Target, the thiamine biosynthesis protein ThiS from an unclassified Methyloversatilis: MTDPRPSLVTVNGQIERLDAVMSVGSLLDGKALRTRRIAVERNGEIVPRSAFDCTWLNHGDRVEIVVAVGGG

Starting nanobody: QVQLVESGGGLVQAEGSLRLSCLVSGDTSDAIMIGWYRQAPGKQREFVARIILDILIRYADSVRGRFTISKDNSKKTLYLQMGSLQPEDTAVYYCRLIGDDDYWGQGTQVTVSS

Structure prediction before any mutation:
Amino acid sequence: MTDPRPSLVTVNGQIERLDAVMSVGSLLDGKALRTRRIAVERNGEIVPRSAFDCTWLNHGDRVEIVVAVGGG
Amino acid sequence: QVQLVESGGGLVQAEGSLRLSCLVSGDTSDAIMIGWYRQAPGKQREFVARIILDILIRYADSVRGRFTISKDNSKKTLYLQMGSLQPEDTAVYYCRLIGDDDYWGQGTQVTVSS
Repeated sequence: MTDPRPSLVTVNGQIERLDAVMSVGSLLDGKALRTRRIAVERNGEIVPRSAFDCTWLNHGDRVEIVVAVGGG
Repeated sequence: QVQLVESGGGLVQAEGSLRLSCLVSGDTSDAIMIGWYRQAPGKQREFVARIILDILIRYADSVRGRFTISKDNSKKTLYLQMGSLQPEDTAVYYCRLIGDDDYWGQGTQVTVSS
């Protein structure tokens, strides 16, 4: 029996399924976070904003998204 | 334009201490991370310590417990307090700031003699 399921990643401690090959940028778009003041770590390394669209997510990746806290 | 200027490097004996400074100038309104990296001769540049959005502090396993990152926003200065230094800590230490763009300082040499 073959499991056809797509890749799984952990985002801020929660397992999420990737339905397609996705970049960090695409993940952020789906969460409406790309334009927010955020920091992204992938497997313990910072992903600069300029690299969001060229950093691809793989099965087992650990992603931490930190959103700036601010009263504006 | 962001500029990063490291200082405080030098020669120190094993088990000694040193404090590095990184003076930050320019527009940092888009900054998300500021931190320290190092590169020993013949090795890849490696992460040492970082502050993320003034919320999280991360350390490489090899320096946890010996190094402390901090910053003073009024002086626009990032610090790395290095204690219990060993010859393996010998490297050029770089300040890095990430925002929309990725900025590096020119580095400061730290040499730990046995």

The site spanned target residues R37 to S50 and V66 to V69, with hydrophobic side chains such as I46 and V66 flanked by charged R37, E41 and R49. The nanobody met it with all three CDR loops. Numbering runs sequentially along each chain and follows no antibody scheme. All structures and binding outcomes were computed, not measured.

## Mutant 1

Swapping L to T at position 53 and R to K at position 96 appeared to impair binding in the model. In CDR2, L53 had rested against target R37 to A39 and V66 to A68, while R96 in CDR3 had no stable partner. The mutant could not be placed reliably, but small, polar threonine probably covered that patch poorly.

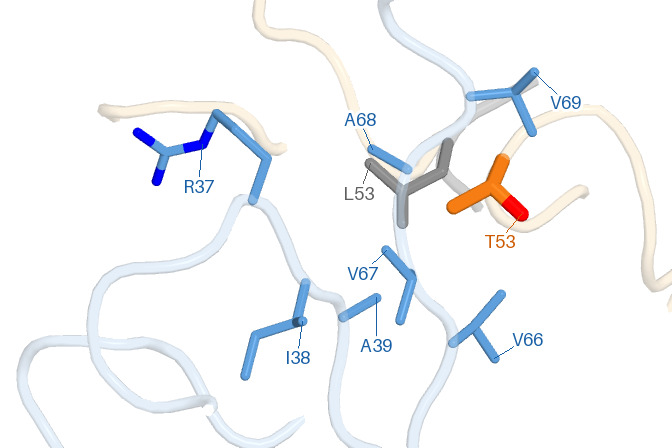
L to T at position 53 near target R37 to A39 and V66 to V69, with the old side chain gray, the new one orange and target residues blue. Each close-up shows one of several predicted models, with close polar atoms joined by dashes; the text goes by what most predictions agree on, which may be fewer bonds.

## Mutant 2

With I to Y at position 52 and R to I at position 58, the binder was predicted to associate less readily than the starting design. I52 had touched target E41, I46 and V66, and R58 had formed a salt bridge with target E41. No dependable pose emerged, so crowding by tyrosine and loss of the charge were both possible causes.

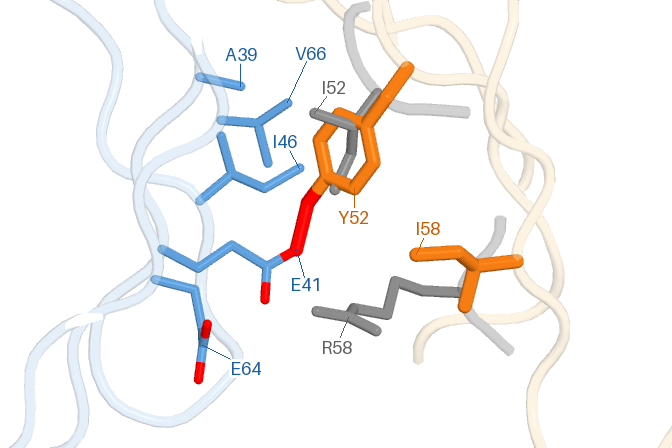
I to Y at position 52 and R to I at position 58, near target E41, I46 and V66.

## Mutant 3

Swapping S to T at position 29 and L to P at position 53 made predicted binding much weaker. S29 in CDR1 had only grazed target R37, so suspicion fell on proline, which lacks leucine's reach and constrains the backbone. The pose was too uncertain to check this.

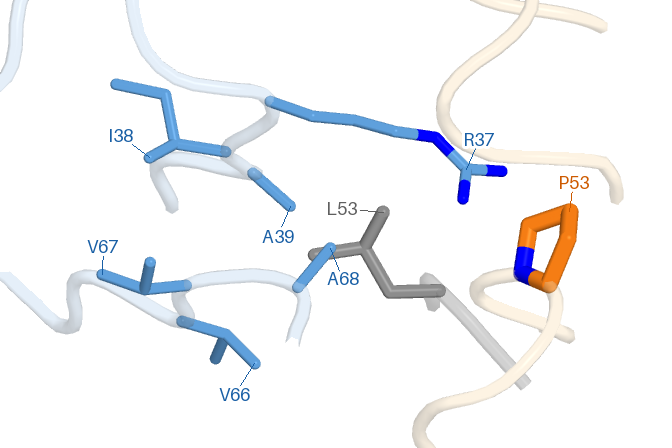
L to P at position 53, beside target R37 to A39 and V66 to A68.

## Mutant 4

With R to K at position 50 and D to Q at position 100, the binder was predicted to outbind the starting design. K50 kept the salt bridge to target E41 and the hydrogen bond to the target G44 backbone, but no longer leaned on target I46. Q100 traded a salt bridge with target R49 for backbone hydrogen bonding with target S50.

Binder I32, L56 and R96 also gained contacts with target I46, V66 and E45 respectively, while I52 left target E41. The loops may have settled into a closer fit. Both swaps were carried forward as the current lead.

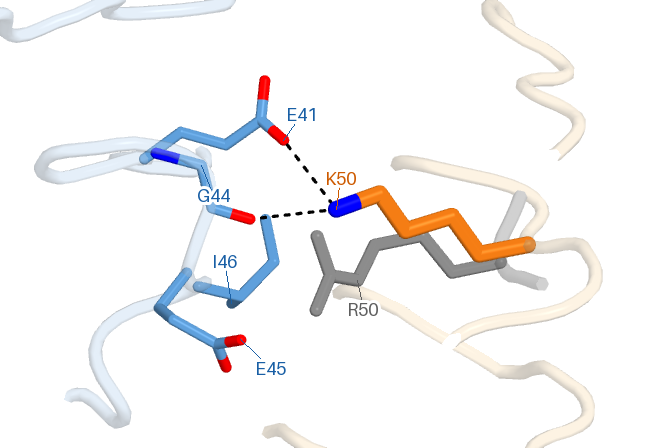
R to K at position 50, near target E41, G44 and I46.

## Mutant 5

Carrying I to D at position 32, K to L at position 50 and G to T at position 99, the binder was predicted to bind far worse than the current lead. No reliable pose was found. Aspartate put a charge where I32 had met target A39 and I46, leucine could not pair with target E41, and threonine added bulk where G99 had bonded to the target R49 backbone. Any of these could have hurt.

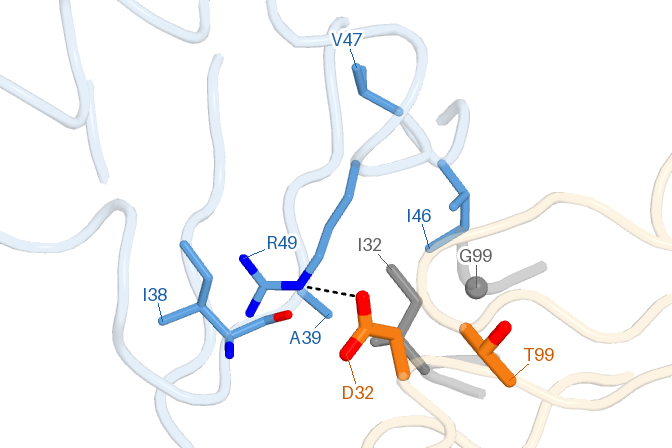
I to D at position 32 and G to T at position 99, near target A39, I46 and R49.

## Mutant 6

The swaps S to V at position 29, I to V at position 32 and I to F at position 52 sharply impaired predicted binding. The new contacts could not be trusted. Still, a second aromatic at position 52 suggested that a ring fitted poorly where isoleucine had lain against target I46.

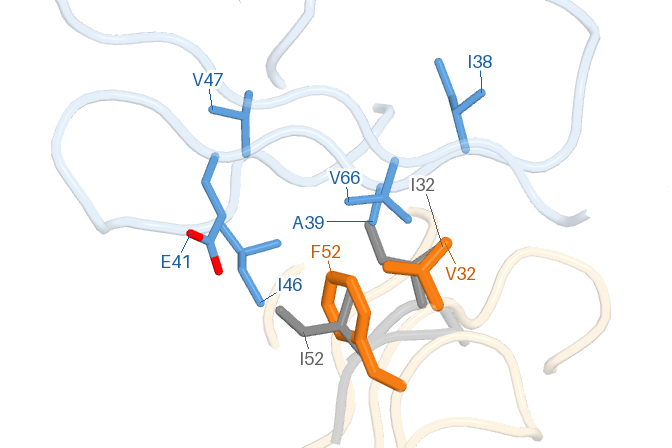
I to F at position 52 and I to V at position 32, near target A39, I46 and V66.

## Mutant 7

With R to Y at position 58 and D to E at position 101, the modeled binder associated less readily than the current lead. E101 preserved the hydrogen bond to target S50, but Y58 lost the salt bridge to target E41, the likelier cost. Binder K50 also let go of target G44, and I32 of target I46. A new salt bridge from binder D54 to target R37 apparently did not compensate.

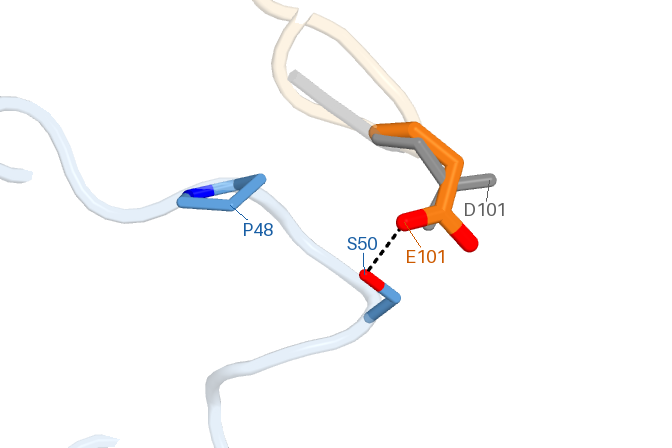
D to E at position 101, beside target P48 and S50.

## Mutant 8

Swapping I to M at position 98 and Q to D at position 100 lowered predicted affinity. Methionine kept target I46 but lost P48, and the restored aspartate merely brushed target S50. The backbone bond from binder G99 to target R49 also vanished, as did the L56 and R96 contacts, suggesting that CDR3 had slipped.

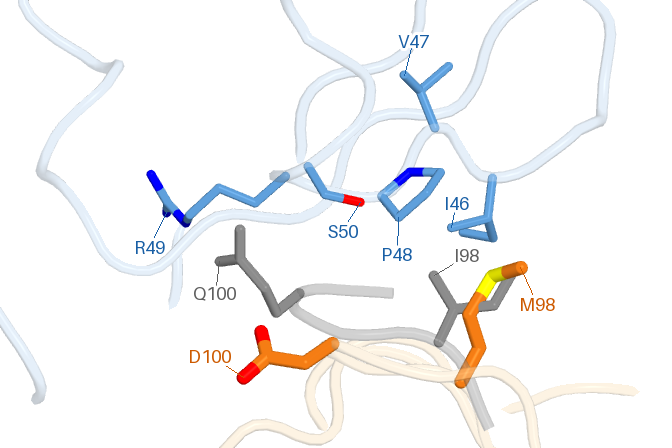
I to M at position 98 and Q to D at position 100, along target I46 to S50.

## Mutant 9

With K to R at position 50 and D to G at position 54, the binder was predicted to fall far short of the current lead. Arginine kept the bonds to target E41 and G44 and regained target I46, while neither residue at position 54 held a steady contact. The contacts did not explain the drop.

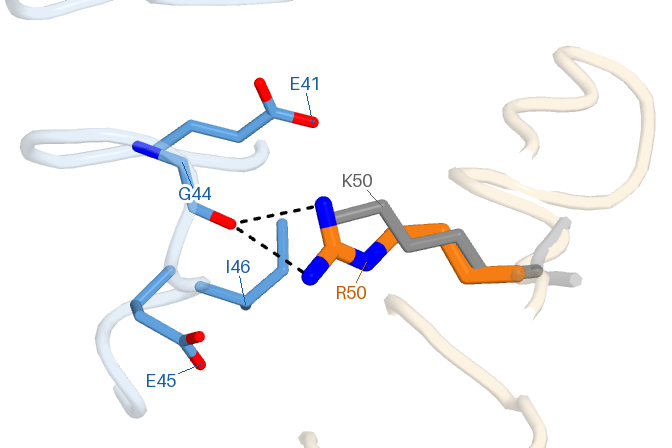
K to R at position 50, near target E41, G44 and I46.

## Mutant 10

Carrying A to P at position 31, G to L at position 99 and D to H at position 101, the binder bound much worse in the model. P31 kept the backbone hydrogen bond to target R37, but L99 and H101 lost the bonds to target R49 and S50. Binder I32, L56 and R96 also shed contacts, so disruption in CDR3 may have spread.

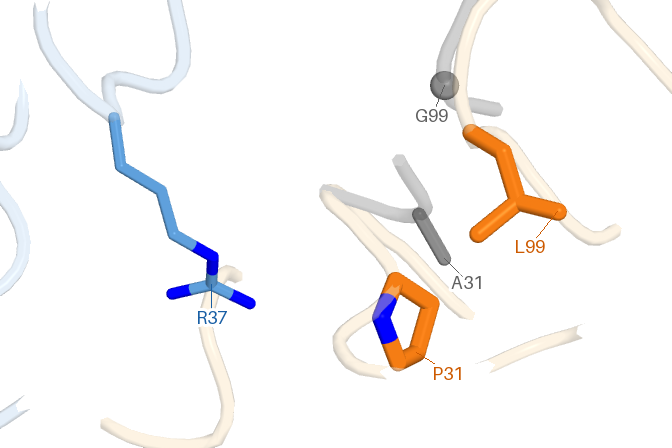
A to P at position 31 and G to L at position 99, with target R37.

## Mutant 11

Swapping L to V at position 53, D to E at position 54 and G to R at position 99 appeared to weaken modeled binding greatly, and left no credible pose. Valine, though hydrophobic, may have been too short to span target A39 and V66 as leucine had. Arginine also put bulk and positive charge at a position that had bonded to target R49.

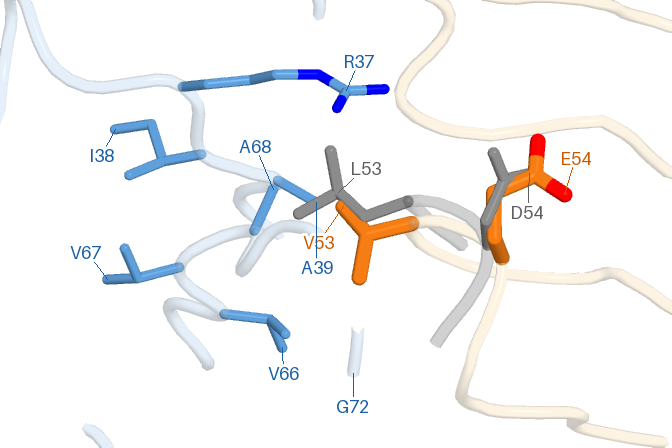
L to V at position 53 and D to E at position 54, near target R37, A39 and V66.

## Mutant 12

With I to M at position 32, K to L at position 50 and I to L at position 98, the binder was predicted to associate far less readily than the current lead. Its placement was uncertain. Positions 32 and 98, which had both touched target I46, stayed hydrophobic, so the missing charge opposite target E41 was a plausible cause.

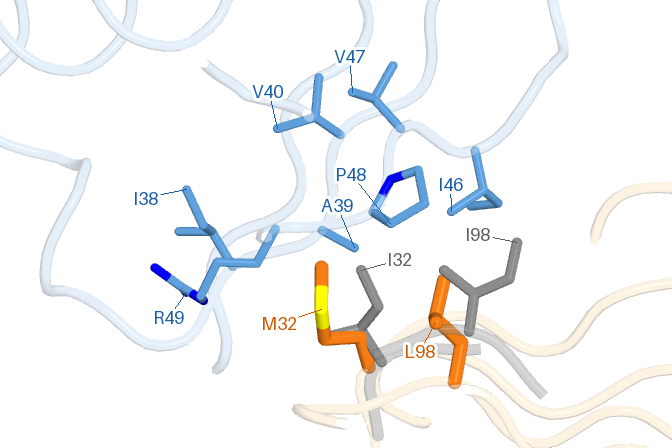
I to M at position 32 and I to L at position 98, near target A39, I46 and P48.

## Mutant 13

The swaps A to V at position 31, I to T at position 55 and G to D at position 99 reduced predicted affinity. V31 still bonded to target R37 through its backbone, which any side chain might allow. However, polar T55 lost the contact with target A68, D99 lost the backbone bond to target R49, and binder I32 left target I46.

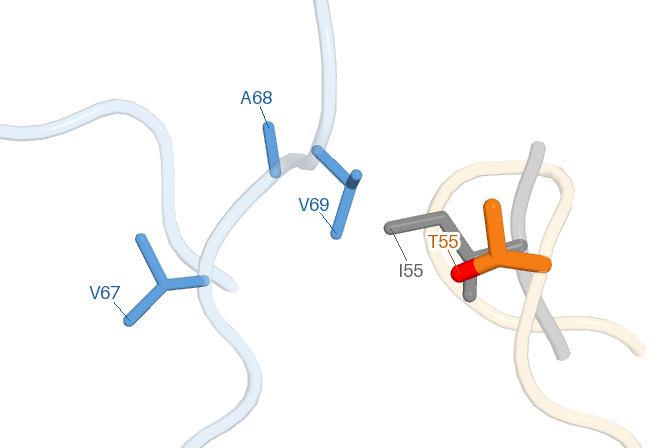
I to T at position 55, beside target V67 to V69.

## Mutant 14

With I to F at position 55 and I to V at position 98, the binder was predicted to outperform the current lead. Position 55 moved from target A68 to V66, a hydrophobic surface suited to a ring. The smaller V98 still touched target I46 and P48, and binder D54 gained a salt bridge to target R37. Neither swap could be credited alone, and both entered the current lead.

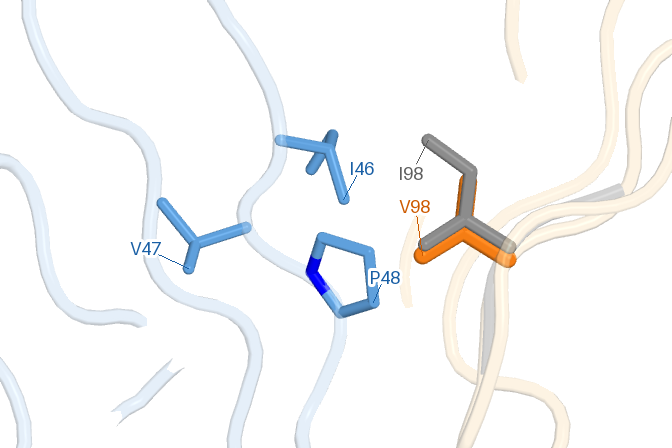
I to V at position 98, beside target I46 to P48.

## Mutant 15

Carrying I to V at position 32, R to L at position 96 and D to G at position 102, the binder was predicted to bind better than the current lead. V32 still rested on target A39, suggesting that valine had not been the main problem in mutant 6. L96 gave up faint contacts with target E45 and I46, and position 102 still only skimmed target P48.

Binder I52 gained target V66, while D54 lost its salt bridge. These small shifts did not clearly explain the gain. All three swaps were carried forward.

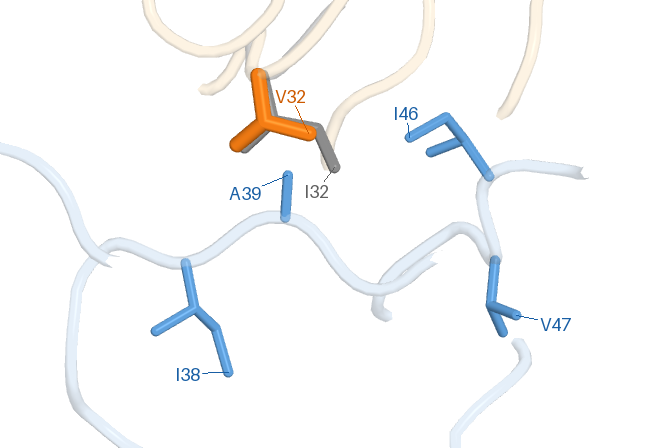
I to V at position 32, near target A39 and I46.

## Mutant 16

Swapping F to L at position 55 and G to Y at position 99 severely impaired predicted binding. F55 had by now covered target V66 and V69, but leucine reached only V69. Tyrosine lost the backbone bond to target R49 and only grazed it and target P48, so both loops probably held less firmly.

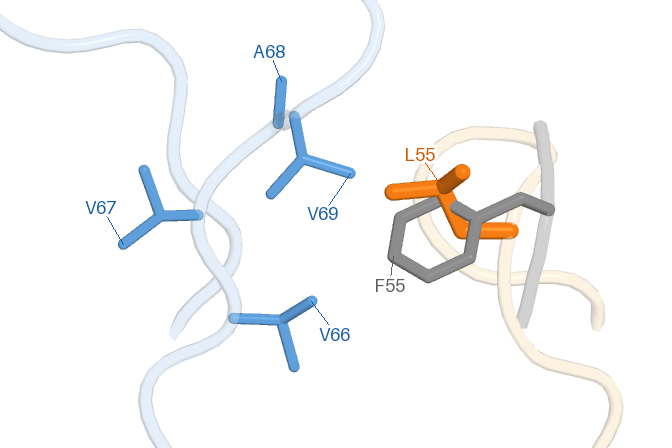
F to L at position 55, beside target V66 to V69.

## Mutant 17

With A to Y at position 31, F to Q at position 55 and G to D at position 99, the binder was predicted to associate less readily than the current lead. Y31 kept the backbone bond to target R37. Q55 left target V66, but touched A68 and V69 and hydrogen bonded to the V67 and V69 backbone. That seemingly did not make up for losing the ring and position 99's bond to target R49.

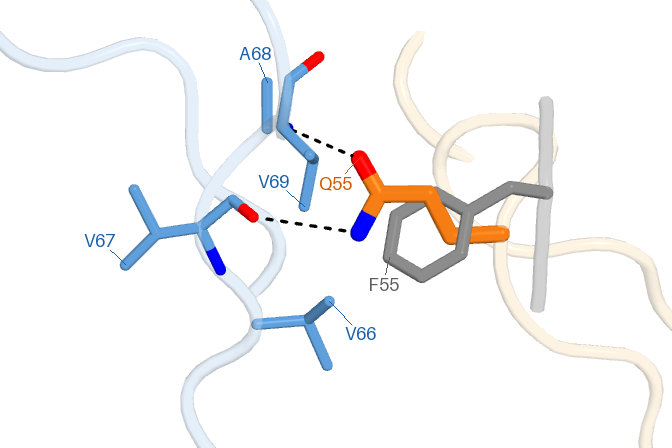
F to Q at position 55, beside target V66 to V69.

## What the predictions favored

Mutant 15 was the best overall, predicted to bind far better than the start, with a moderately confident interface. Its sequence: QVQLVESGGGLVQAEGSLRLSCLVSGDTSDAVMIGWYRQAPGKQREFVAKIILDFLIRYADSVRGRFTISKDNSKKTLYLQMGSLQPEDTAVYYCLLVGQDGYWGQGTQVTVSS

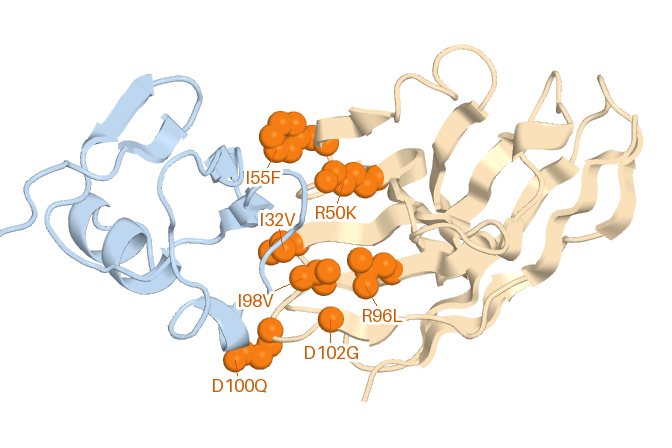
The final complex, with the target pale blue, the binder pale orange and side chains that differ from the start as orange spheres.

Swaps always came in groups, so preferences at single positions remained inferences. The predictions favored hydrophobic cover for target A39, I46, P48 and V66 to V69. Binder L53 spanned the two target strands, supported by I52, M33 and L56, with an aromatic F55 and compact valines at positions 32 and 98.

Target E41 favored positive partners at binder positions 50 and 58, with lysine at 50 in the best designs. Target R49 and S50 favored hydrogen bonds from binder G99, Q100 and D101. Glycine probably allowed the close backbone approach, since every mutant replacing G99 fared worse. Position 31 kept its backbone bond to target R37 with varied side chains.

The predictions argued against shortening L53, placing a ring at position 52, removing either positive charge facing target E41, or adding a side chain at position 99.